Scientist: Let's begin with the target, an IclR-type helix-turn-helix domain from Myxococcota, a fold family that typically binds DNA. The binder is a nanobody, and both chains are numbered sequentially from their first residue.
Target: MTTHKRTTSEEAIALLGSVHELSRANLPIDLGVLAGRLGWGVGRVIRVLSHLEKKGLADRGRCRLSLAGLAVATMLEASRATAAA
Starting binder: QVKLEESGGGLVQAGGSLRLSCAASERIFRTYAIAWFRQAPGAEREFVAVIVSKYGSTYYADSVKGRFTISRDNAKVTVYLQMNNLKREDTAVYFCAVLDPRVTEPTPEYVDYWGQGTQVTVSS

Predicted starting complex, target first:
């Protein structure tokens, strides 16, 4: 029986940022790498990545951000940098 | 039918500037990412810059970053490509292009609609 757990904004932001960071560093991106990096189980990565895909921000099969997802990730990165200062 | 109207191409000396325009429709601006691609003689079309309409975010090919700026004017429903510090290697036909913002990369195979192209020639 599959538990239908809603994806939080914090989870979506974390996954989107992790995919963005790996992409910028030209590092391998797959479900296992993301799970390890975030401290999540693979099932949680799949749920959150699917949520991003439903919003048009990612392609789950490729483990990549869409152009829209890249735009959001970049805006969030700029916001965190400003807040940390 | 999607209609993209490009203008602003021409001949310019190296180090000079030129601004390309791409007039589109309100639907295109609301729904799509709008990009510029270019094609030098004997080469494949290559990505230059994109603006993701919903978020207003912009991205550039490494070869033009810092020199080219993509922008939009919502009132005129027009996307611009400001090209500064032009180099001989920037010589190409420049195409306005429309992509679904859900694609993962701005490559020619993902372009839904192409403009007619406008020639930019940079002389030394």
């Amino acid at each position: 029986m599959t538990t239908h757990k809603r994806t939080t904004s914090e989870e979506a932001i974390a996954l989107l940022g992790s995919v963005h960071e790996l992409s910028r560093a030209n590092l391998p991106i797959d479900l296992g790498v993301l799970a390890g990096r975030l401290g999540w189980g693979v099932g949680r990565v799949i749920r959150v990545l699917s949520h991003l895909e439903k919003k048009g921000l990612a392609d789950r099969g490729r483990c990549r951000l869409s152009l829209a997802g890249l735009a959001v990730a970049t805006m969030l990165e700029a916001s965190r940098a400003t807040a940390a200062a | 039918q999607v209609k993209l109207e490009e203008s602003g191409g021409g001949l310019v000396q190296a180090g000079g500037s030129l601004r390309l325009s791409c007039a589109a429709s309100e639907r295109i601006f609301r729904t799509y990412a709008i990009a510029w691609f270019r094609q030098a003689p004997g080469a494949e079309r290559e990505f230059v810059a994109v603006i993701v309409s919903k978020y207003g975010s912009t991205y550039y090919a490494d070869s033009v970053k810092g020199r080219f700026t993509i922008s939009r004017d919502n009132a005129k429903v027009t996307v611009y490509l400001q090209m500064n510090n032009l180099k001989r290697e920037d010589t190409a036909v420049y195409f306005c292009a429309v992509l679904d913002p859900r694609v993962t990369e701005p490559t020619p195979e993902y372009v839904d609609y192409w403009g007619q192209g406008t020639q930019v020639t940079v002389s030394s």
How does the starting design sit?

Colleague: It leans on one target helix with CDR2 and on the loop before that helix with CDR3. In CDR2, Val52 packs against the target's Leu67 and Ala71, Tyr55 covers Ala68, Ala71, Val72 and Met75, and Ser57 rests on Ala71. Tyr59 packs on Leu70, and its side chain hydrogen-bonds to Thr74 and to the backbone of Leu70 and Ala71. In CDR3, Pro101 and Val103 pair backbone to backbone with the target, Pro101 with Leu67 and Ala68, Val103 with Leu67, which it also packs on. Arg102 lies on Gly56, Thr104 on Asp59 and Arg64, and Tyr110 hydrogen-bonds to Arg62. All of this, structures and outcomes alike, is what a structure prediction model expects, not a measurement, and real binding may differ.

Scientist: The first variant is V52Y. Val52 is the small greasy CDR2 residue between the target's Leu67 and Ala71. What does a tyrosine do there?

Colleague: The swap is computed to be unfavorable, so the starting design remains the parent. The model no longer settles on a dependable placement, so no new contacts can be read. Probably the larger, more polar side chain suits this small greasy site poorly.

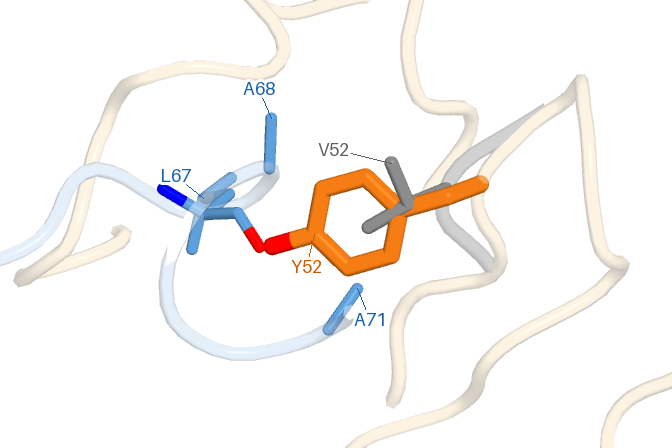
Close-up of V52Y laid onto the earlier design's pose, with the old side chain in gray, the new one in orange and the target's Leu67, Ala68 and Ala71 in blue. Here and below, any dashes link polar atoms that lie close in one sampled model; the text counts only contacts that most of the models share.

Scientist: Next, T104W in CDR3. Thr104 is a small side chain resting on the target's Asp59 and Arg64. Does a big aromatic gain anything?

Colleague: T104W is computed to be unfavorable, and the parent stays as it is. Here too the predicted placement is unreliable, which leaves the tryptophan's contacts unknown. The likely problem is bulk, since tryptophan is far larger than the threonine it replaces.

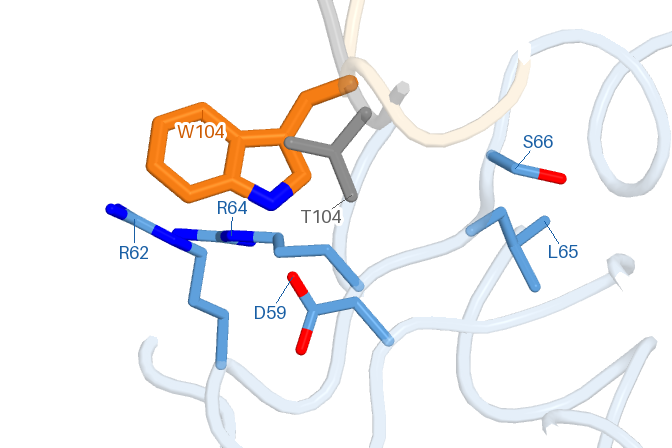
Close-up of T104W, with the target's Asp59, Arg62, Arg64, Leu65 and Ser66.

Scientist: Then Y59F, back in CDR2. Tyr59 packs on the target's Leu70 and hydrogen-bonds to Thr74 and to the backbone of Leu70 and Ala71. The swap removes only the hydroxyl.

Colleague: This one is computed to be favorable, and Y59F becomes the new parent. Phe59 still packs on Leu70, but the hydrogen bonds are gone. A plausible reading is that, beside leucine and alanine, a purely greasy ring pays more than a hydroxyl that must give up water to be buried.

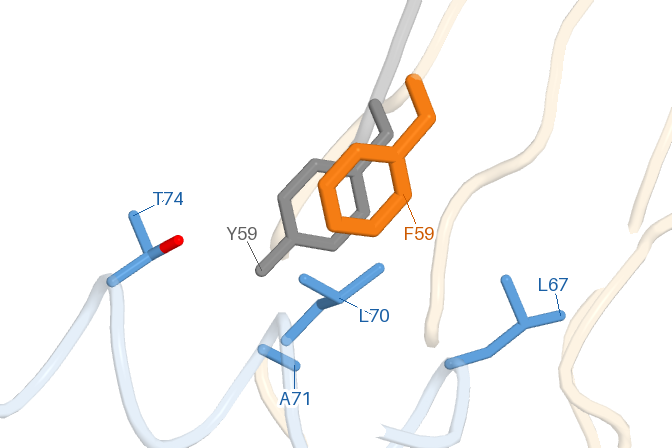
Close-up of Y59F, with the target's Leu67, Leu70, Ala71 and Thr74.

Scientist: Now a double variant in CDR3, P101H+V103R. In the parent, Pro101 pairs through its backbone with the target's Leu67 and Ala68 and packs on Ala68. Val103 pairs with Leu67 through its backbone and packs on it too.

Colleague: Together the two swaps are computed to be favorable, and both are carried forward. His101 keeps all of the proline's contacts. Arg103 keeps the backbone pairing but drops the packing on Leu67, while the binder's Tyr110 regains a hydrogen bond to Arg62 that the previous parent lacks. The contacts don't show which swap helps; perhaps more polar side chains simply suit a partly exposed edge.

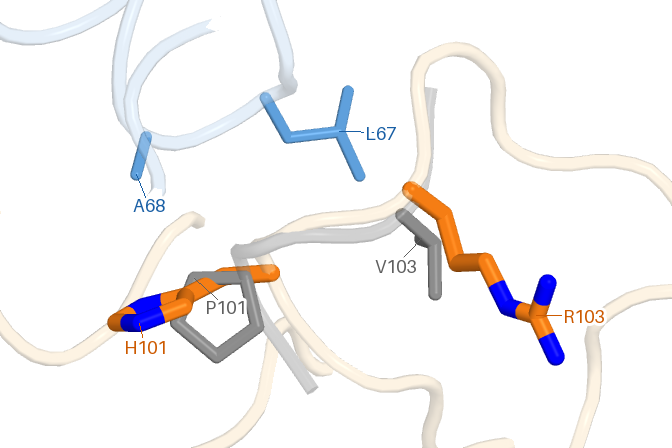
Close-up of P101H+V103R, with the target's Leu67 and Ala68.

Scientist: Position 52 again, with V52F. Val52 still packs on the target's Leu67 and Ala71, and phenylalanine is greasy like valine, without tyrosine's hydroxyl.

Colleague: It is computed to be strongly unfavorable, so valine stays in the parent. The model finds no placement it can stand behind. Since phenylalanine is as greasy as the site could ask for, size looks like the likelier obstacle, which also fits V52Y.

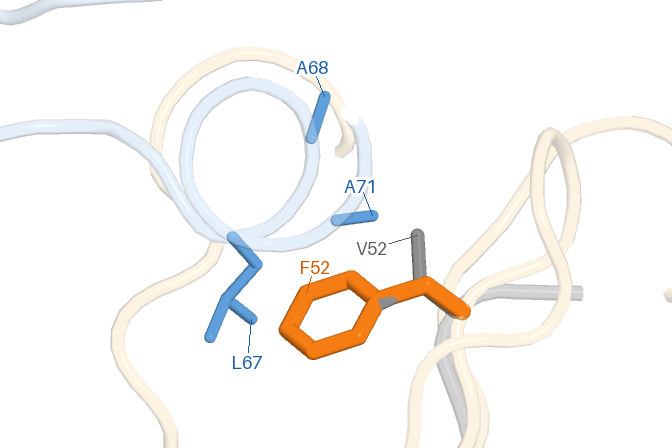
Close-up of V52F laid onto the earlier design's pose, with the target's Leu67, Ala68 and Ala71.

Scientist: What about L99I+T107R? Leu99, in CDR3, packs on the target's Leu67, while Thr107, further along the same loop, has no lasting contact with the target.

Colleague: The pair is computed to be favorable, and it joins the parent. Yet Ile99 only grazes Leu67, and Arg107 makes no stable contact either. Nothing at the interface accounts for the gain, and the two swaps can't be told apart.

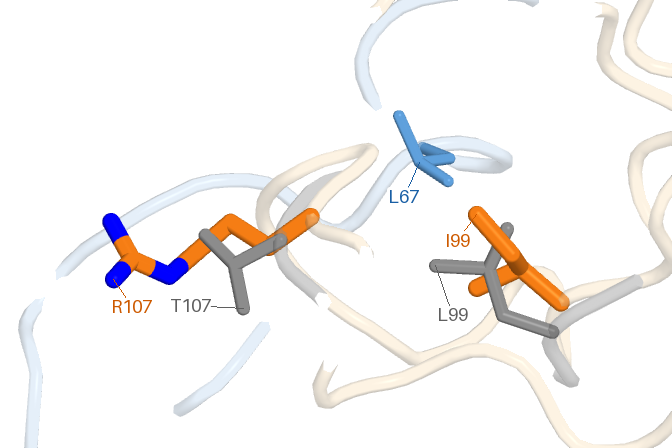
Close-up of L99I+T107R, with the target's Leu67.

Scientist: R102Q next. Arg102 sits in CDR3 and lies against the target's Gly56. Glutamine is shorter and uncharged, but still polar.

Colleague: R102Q is computed to be highly unfavorable, and the parent keeps its arginine. Oddly, Gln102 still packs on Gly56, so the listed contact doesn't explain the loss. What clearly disappears is the positive charge and some reach, and either may matter here.

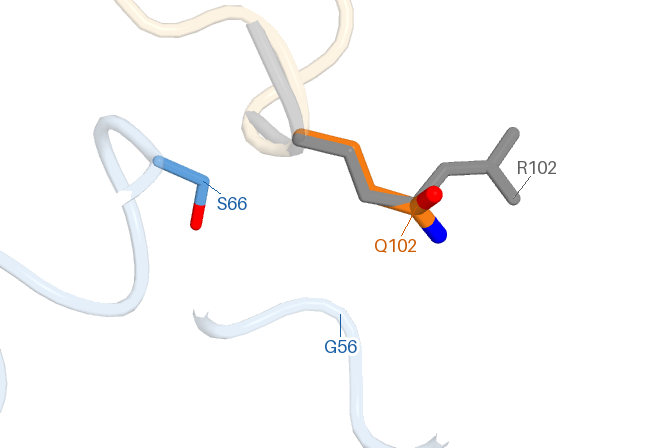
Close-up of R102Q, with the target's Gly56 and Ser66.

Scientist: Then F59S+Y110Q. Phe59 now packs on the target's Leu70 and Thr74, and Tyr110 in CDR3 hydrogen-bonds to Arg62.

Colleague: The combination is computed to be very unfavorable, so neither swap is kept. The placement becomes uncertain and no contacts can be trusted. Serine is small and polar and can't replace a greasy ring on Leu70, which may be part of the cost, but Y110Q could contribute as well.

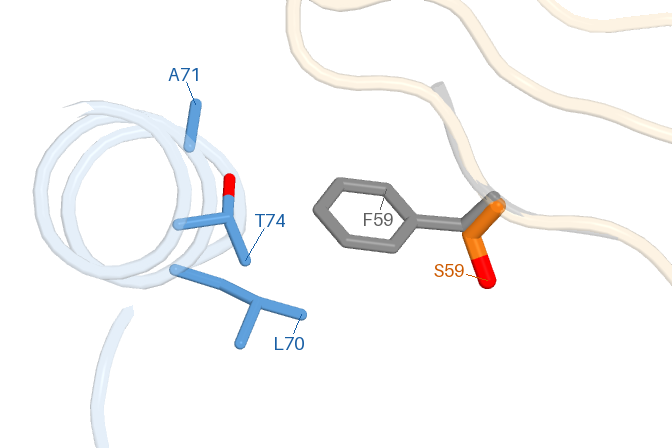
Close-up of F59S laid onto the earlier design's pose, with the target's Leu70, Ala71 and Thr74.

Scientist: Now S57F+R103F, one swap in each loop. Ser57 packs on the target's Ala71, and its side chain hydrogen-bonds to Thr74 and to the backbone of Ala71. Arg103 pairs with Leu67 through its backbone.

Colleague: By a wide margin, the variant is computed to be unfavorable, and the parent is unchanged. Neither phenylalanine has a placement worth reading. S57F gives up a small side chain that can hydrogen-bond, and R103F gives up a charge; which one does the damage stays open.

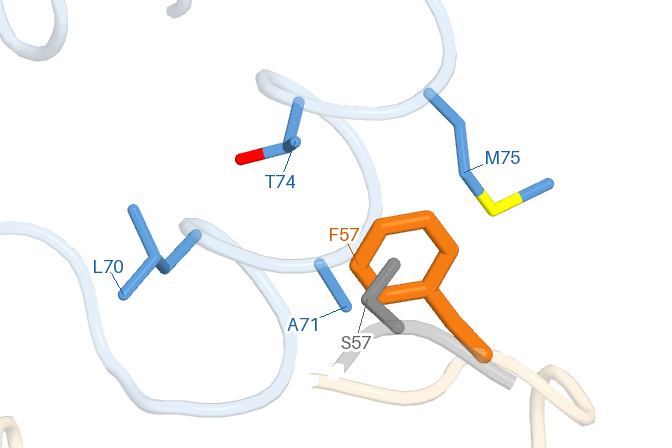
Close-up of S57F, with the target's Leu70, Ala71, Thr74 and Met75.

Scientist: Y110L takes up position 110 by itself. The tyrosine's known role is its hydrogen bond to the target's Arg62.

Colleague: Y110L is computed to be unfavorable, and Tyr110 stays in the parent. Leu110 has no lasting contact with the target. Leucine's side chain cannot hydrogen-bond, so losing the link to Arg62 is the simplest explanation.

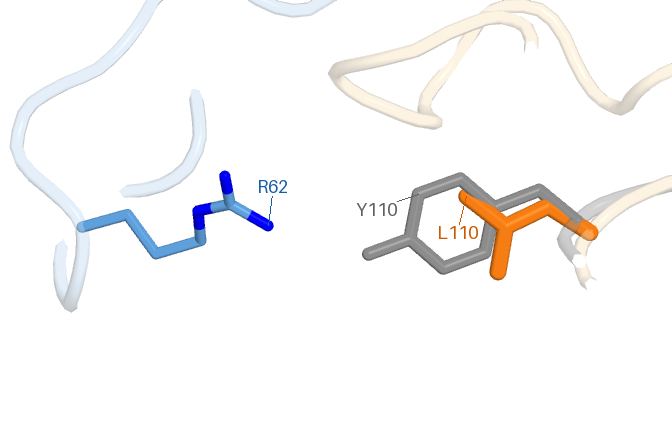
Close-up of Y110L, with the target's Arg62.

Scientist: Next, V52D+S57M, both in CDR2. Val52 packs on the target's Leu67 and Ala71. Ser57 packs on Ala71 and hydrogen-bonds to that residue's backbone and to Thr74.

Colleague: The pair is computed to be heavily unfavorable, and the parent holds. The model can't place this variant with any assurance. A negative charge facing leucine and alanine is an obvious suspect, although S57M also trades a small polar side chain for a longer greasy one, and the result doesn't separate them.

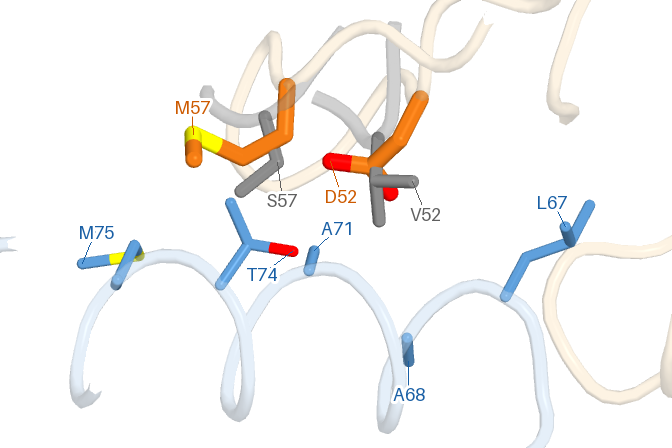
Close-up of V52D+S57M, with the target's Leu67, Ala68, Ala71, Thr74 and Met75.

Scientist: And E105Y? Glu105 is in CDR3 and only grazes the target's Leu67, so there seems to be little contact at stake.

Colleague: Even so, E105Y is computed to be severely unfavorable, and the glutamate stays. No trustworthy placement emerges for Tyr105. The slight contact with Leu67 can't explain so large an effect. One possibility is the lost negative charge, as the target's Arg62 and Arg64 are nearby.

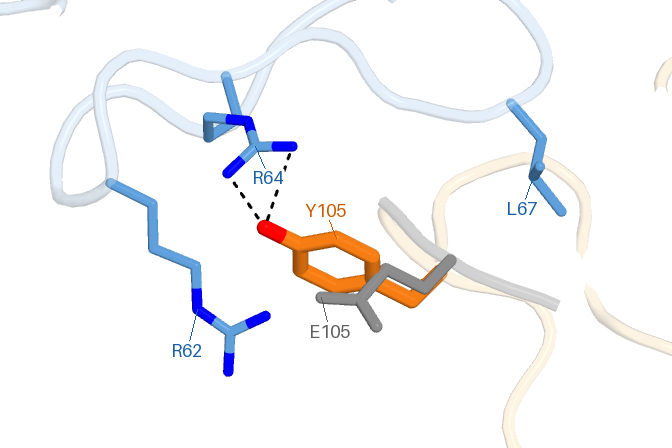
Close-up of E105Y, with the target's Arg62, Arg64 and Leu67.

Scientist: Then S53L in CDR2. Ser53 has no steady contact with the target, so this puts a greasy side chain where little seems to be happening.

Colleague: S53L is computed to be favorable, and it enters the parent. Leu53 doesn't touch the target steadily either. Around it, Phe59 picks up packing on Ala71, while Ser57 loses its hydrogen bond to the backbone of Ala71. Any benefit is therefore indirect, and these mixed shifts don't really explain it.

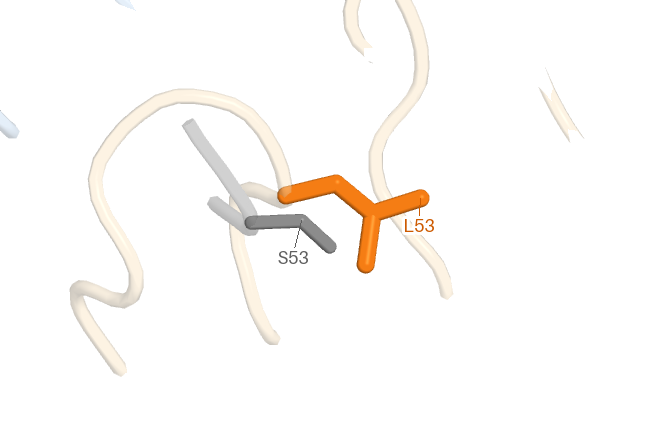
Close-up of S53L, with no target residue close enough to be drawn.

Scientist: With that parent, S57F+T104Y. Ser57 now packs on the target's Ala71, and Thr104 on Asp59, Arg64 and Leu65.

Colleague: The double swap is computed to be deeply unfavorable and is not kept. What's instructive is that the new side chains do find partners. Phe57 packs on Ala71, Thr74 and Met75, and Tyr104 packs on Arg62 and Arg64 with a hydrogen bond to Arg62. Meanwhile Thr104's contacts with Asp59 and Leu65 are lost, and Phe59 no longer packs on Thr74. Larger side chains may be displacing a better arrangement, but the blame can't be divided.

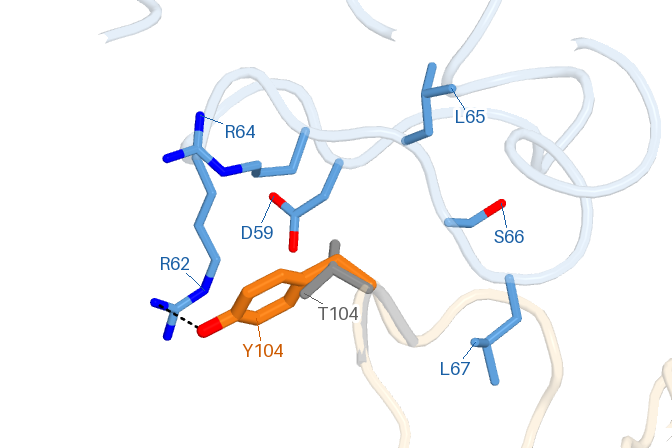
Close-up of T104Y, with the target's Asp59, Arg62, Arg64, Leu65, Ser66 and Leu67.

Scientist: V52A+F59K goes back to two CDR2 positions. Val52 packs on the target's Leu67 and Ala71, and Phe59 on Leu70, Ala71 and Thr74.

Colleague: This is computed to be unfavorable to a large degree, so Val52 and Phe59 both remain. The predicted placement can't be relied on. Alanine offers less greasy surface than valine, and lysine brings a charge to a largely greasy patch; each could hurt, and the variant doesn't say which does more.

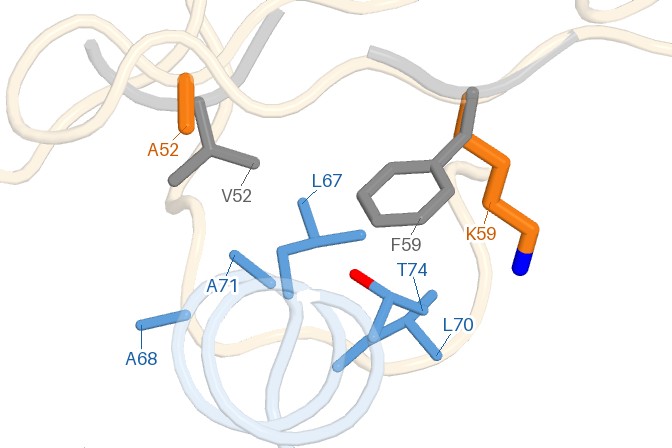
Close-up of V52A+F59K laid onto the earlier design's pose, with the target's Leu67, Ala68, Leu70, Ala71 and Thr74.

Scientist: H101P restores the original proline in the current parent. His101 makes a backbone hydrogen bond to the target's Ser66, pairs through its backbone with Leu67 and Ala68, and packs on Ala68. Does the histidine matter?

Colleague: It seems to, since H101P is computed to be unfavorable and the parent keeps His101. Pro101 retains every one of those contacts, and Ser57 even regains its hydrogen bond to the backbone of Ala71. The contacts leave the result unexplained, but here position 101 is tested alone, and histidine comes out ahead.

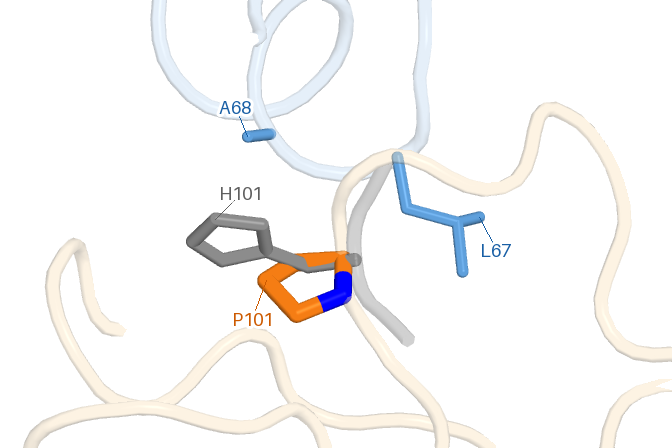
Close-up of H101P, with the target's Leu67 and Ala68.

Scientist: And A33M+T104K? Ala33, in CDR1, just brushes the target's Leu67, and Thr104 packs on Asp59, Arg64 and Leu65.

Colleague: That pair is computed to be greatly unfavorable, and the parent stands. Neither new side chain gets a placement firm enough to interpret. Both are much longer than what they replace, so crowding is a fair guess, though their effects can't be separated.

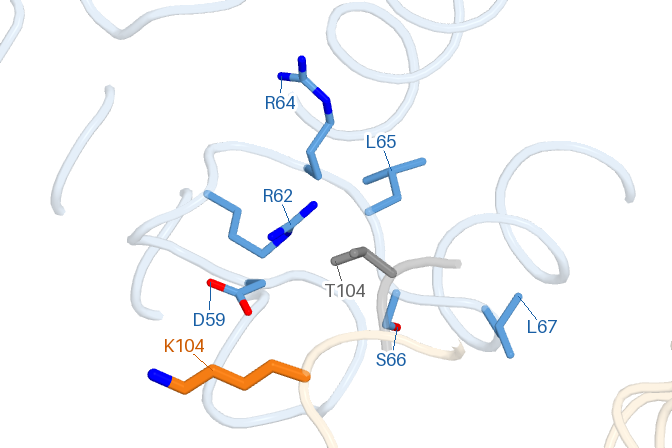
Close-up of T104K laid onto the earlier design's pose, with the target's Asp59, Arg62, Arg64, Leu65, Ser66 and Leu67.

Scientist: So which design stands at the end?

Colleague: The parent that includes S53L. Relative to the start it carries S53L+Y59F+L99I+P101H+V103R+T107R, and it is computed to be far more favorable than the starting design, with a confidently predicted interface.
Final binder: QVKLEESGGGLVQAGGSLRLSCAASERIFRTYAIAWFRQAPGAEREFVAVIVLKYGSTFYADSVKGRFTISRDNAKVTVYLQMNNLKREDTAVYFCAVIDHRRTEPRPEYVDYWGQGTQVTVSS

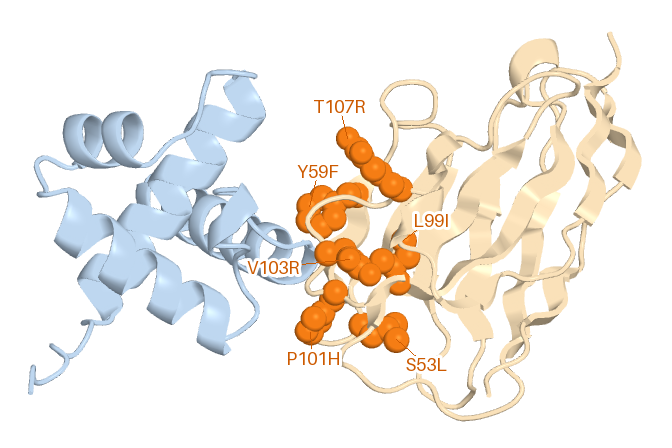
The whole final complex, with the target in pale blue, the binder in pale orange and the side chains that differ from the start as orange spheres.

Scientist: What, then, does this target want from a binder?

Colleague: The predictions favor a snug, greasy CDR2 on the helix carrying Leu67, Leu70, Ala71 and Thr74. Position 52 wants a valine-sized greasy side chain: the aromatic swaps fail alone, and alanine and aspartate fail in company. Position 59 favors phenylalanine over tyrosine, while serine and lysine appear only in losing pairs. Tyr55 spans Ala68, Ala71, Val72 and Met75 throughout and is never tested. Ser57 is best left small, though every swap there comes with another.

Scientist: And CDR3?

Colleague: Its backbone pairing with Leu67 and Ala68 runs through every parent, so it is worth preserving. Histidine is preferred at 101, and arginine at 102. Arg103 arrives in a favorable pair, so its own share is uncertain. Position 104 favors a small threonine: tryptophan loses alone, and tyrosine and lysine lose in pairs. Glu105 is worth keeping despite its faint contact. Tyr110 beats leucine, although its bond to Arg62 comes and goes between parents and isn't among the final design's main contacts.

Scientist: What should a designer avoid?

Colleague: Bulk at 52 and 104, and probably at 57, as well as charge or lost greasy surface where CDR2 meets the helix. It's also unwise to judge a swap by its contacts alone. S57F+T104Y gains new ones and is still predicted to be much worse, R102Q keeps its contact and loses heavily, and S53L helps without touching the target at all.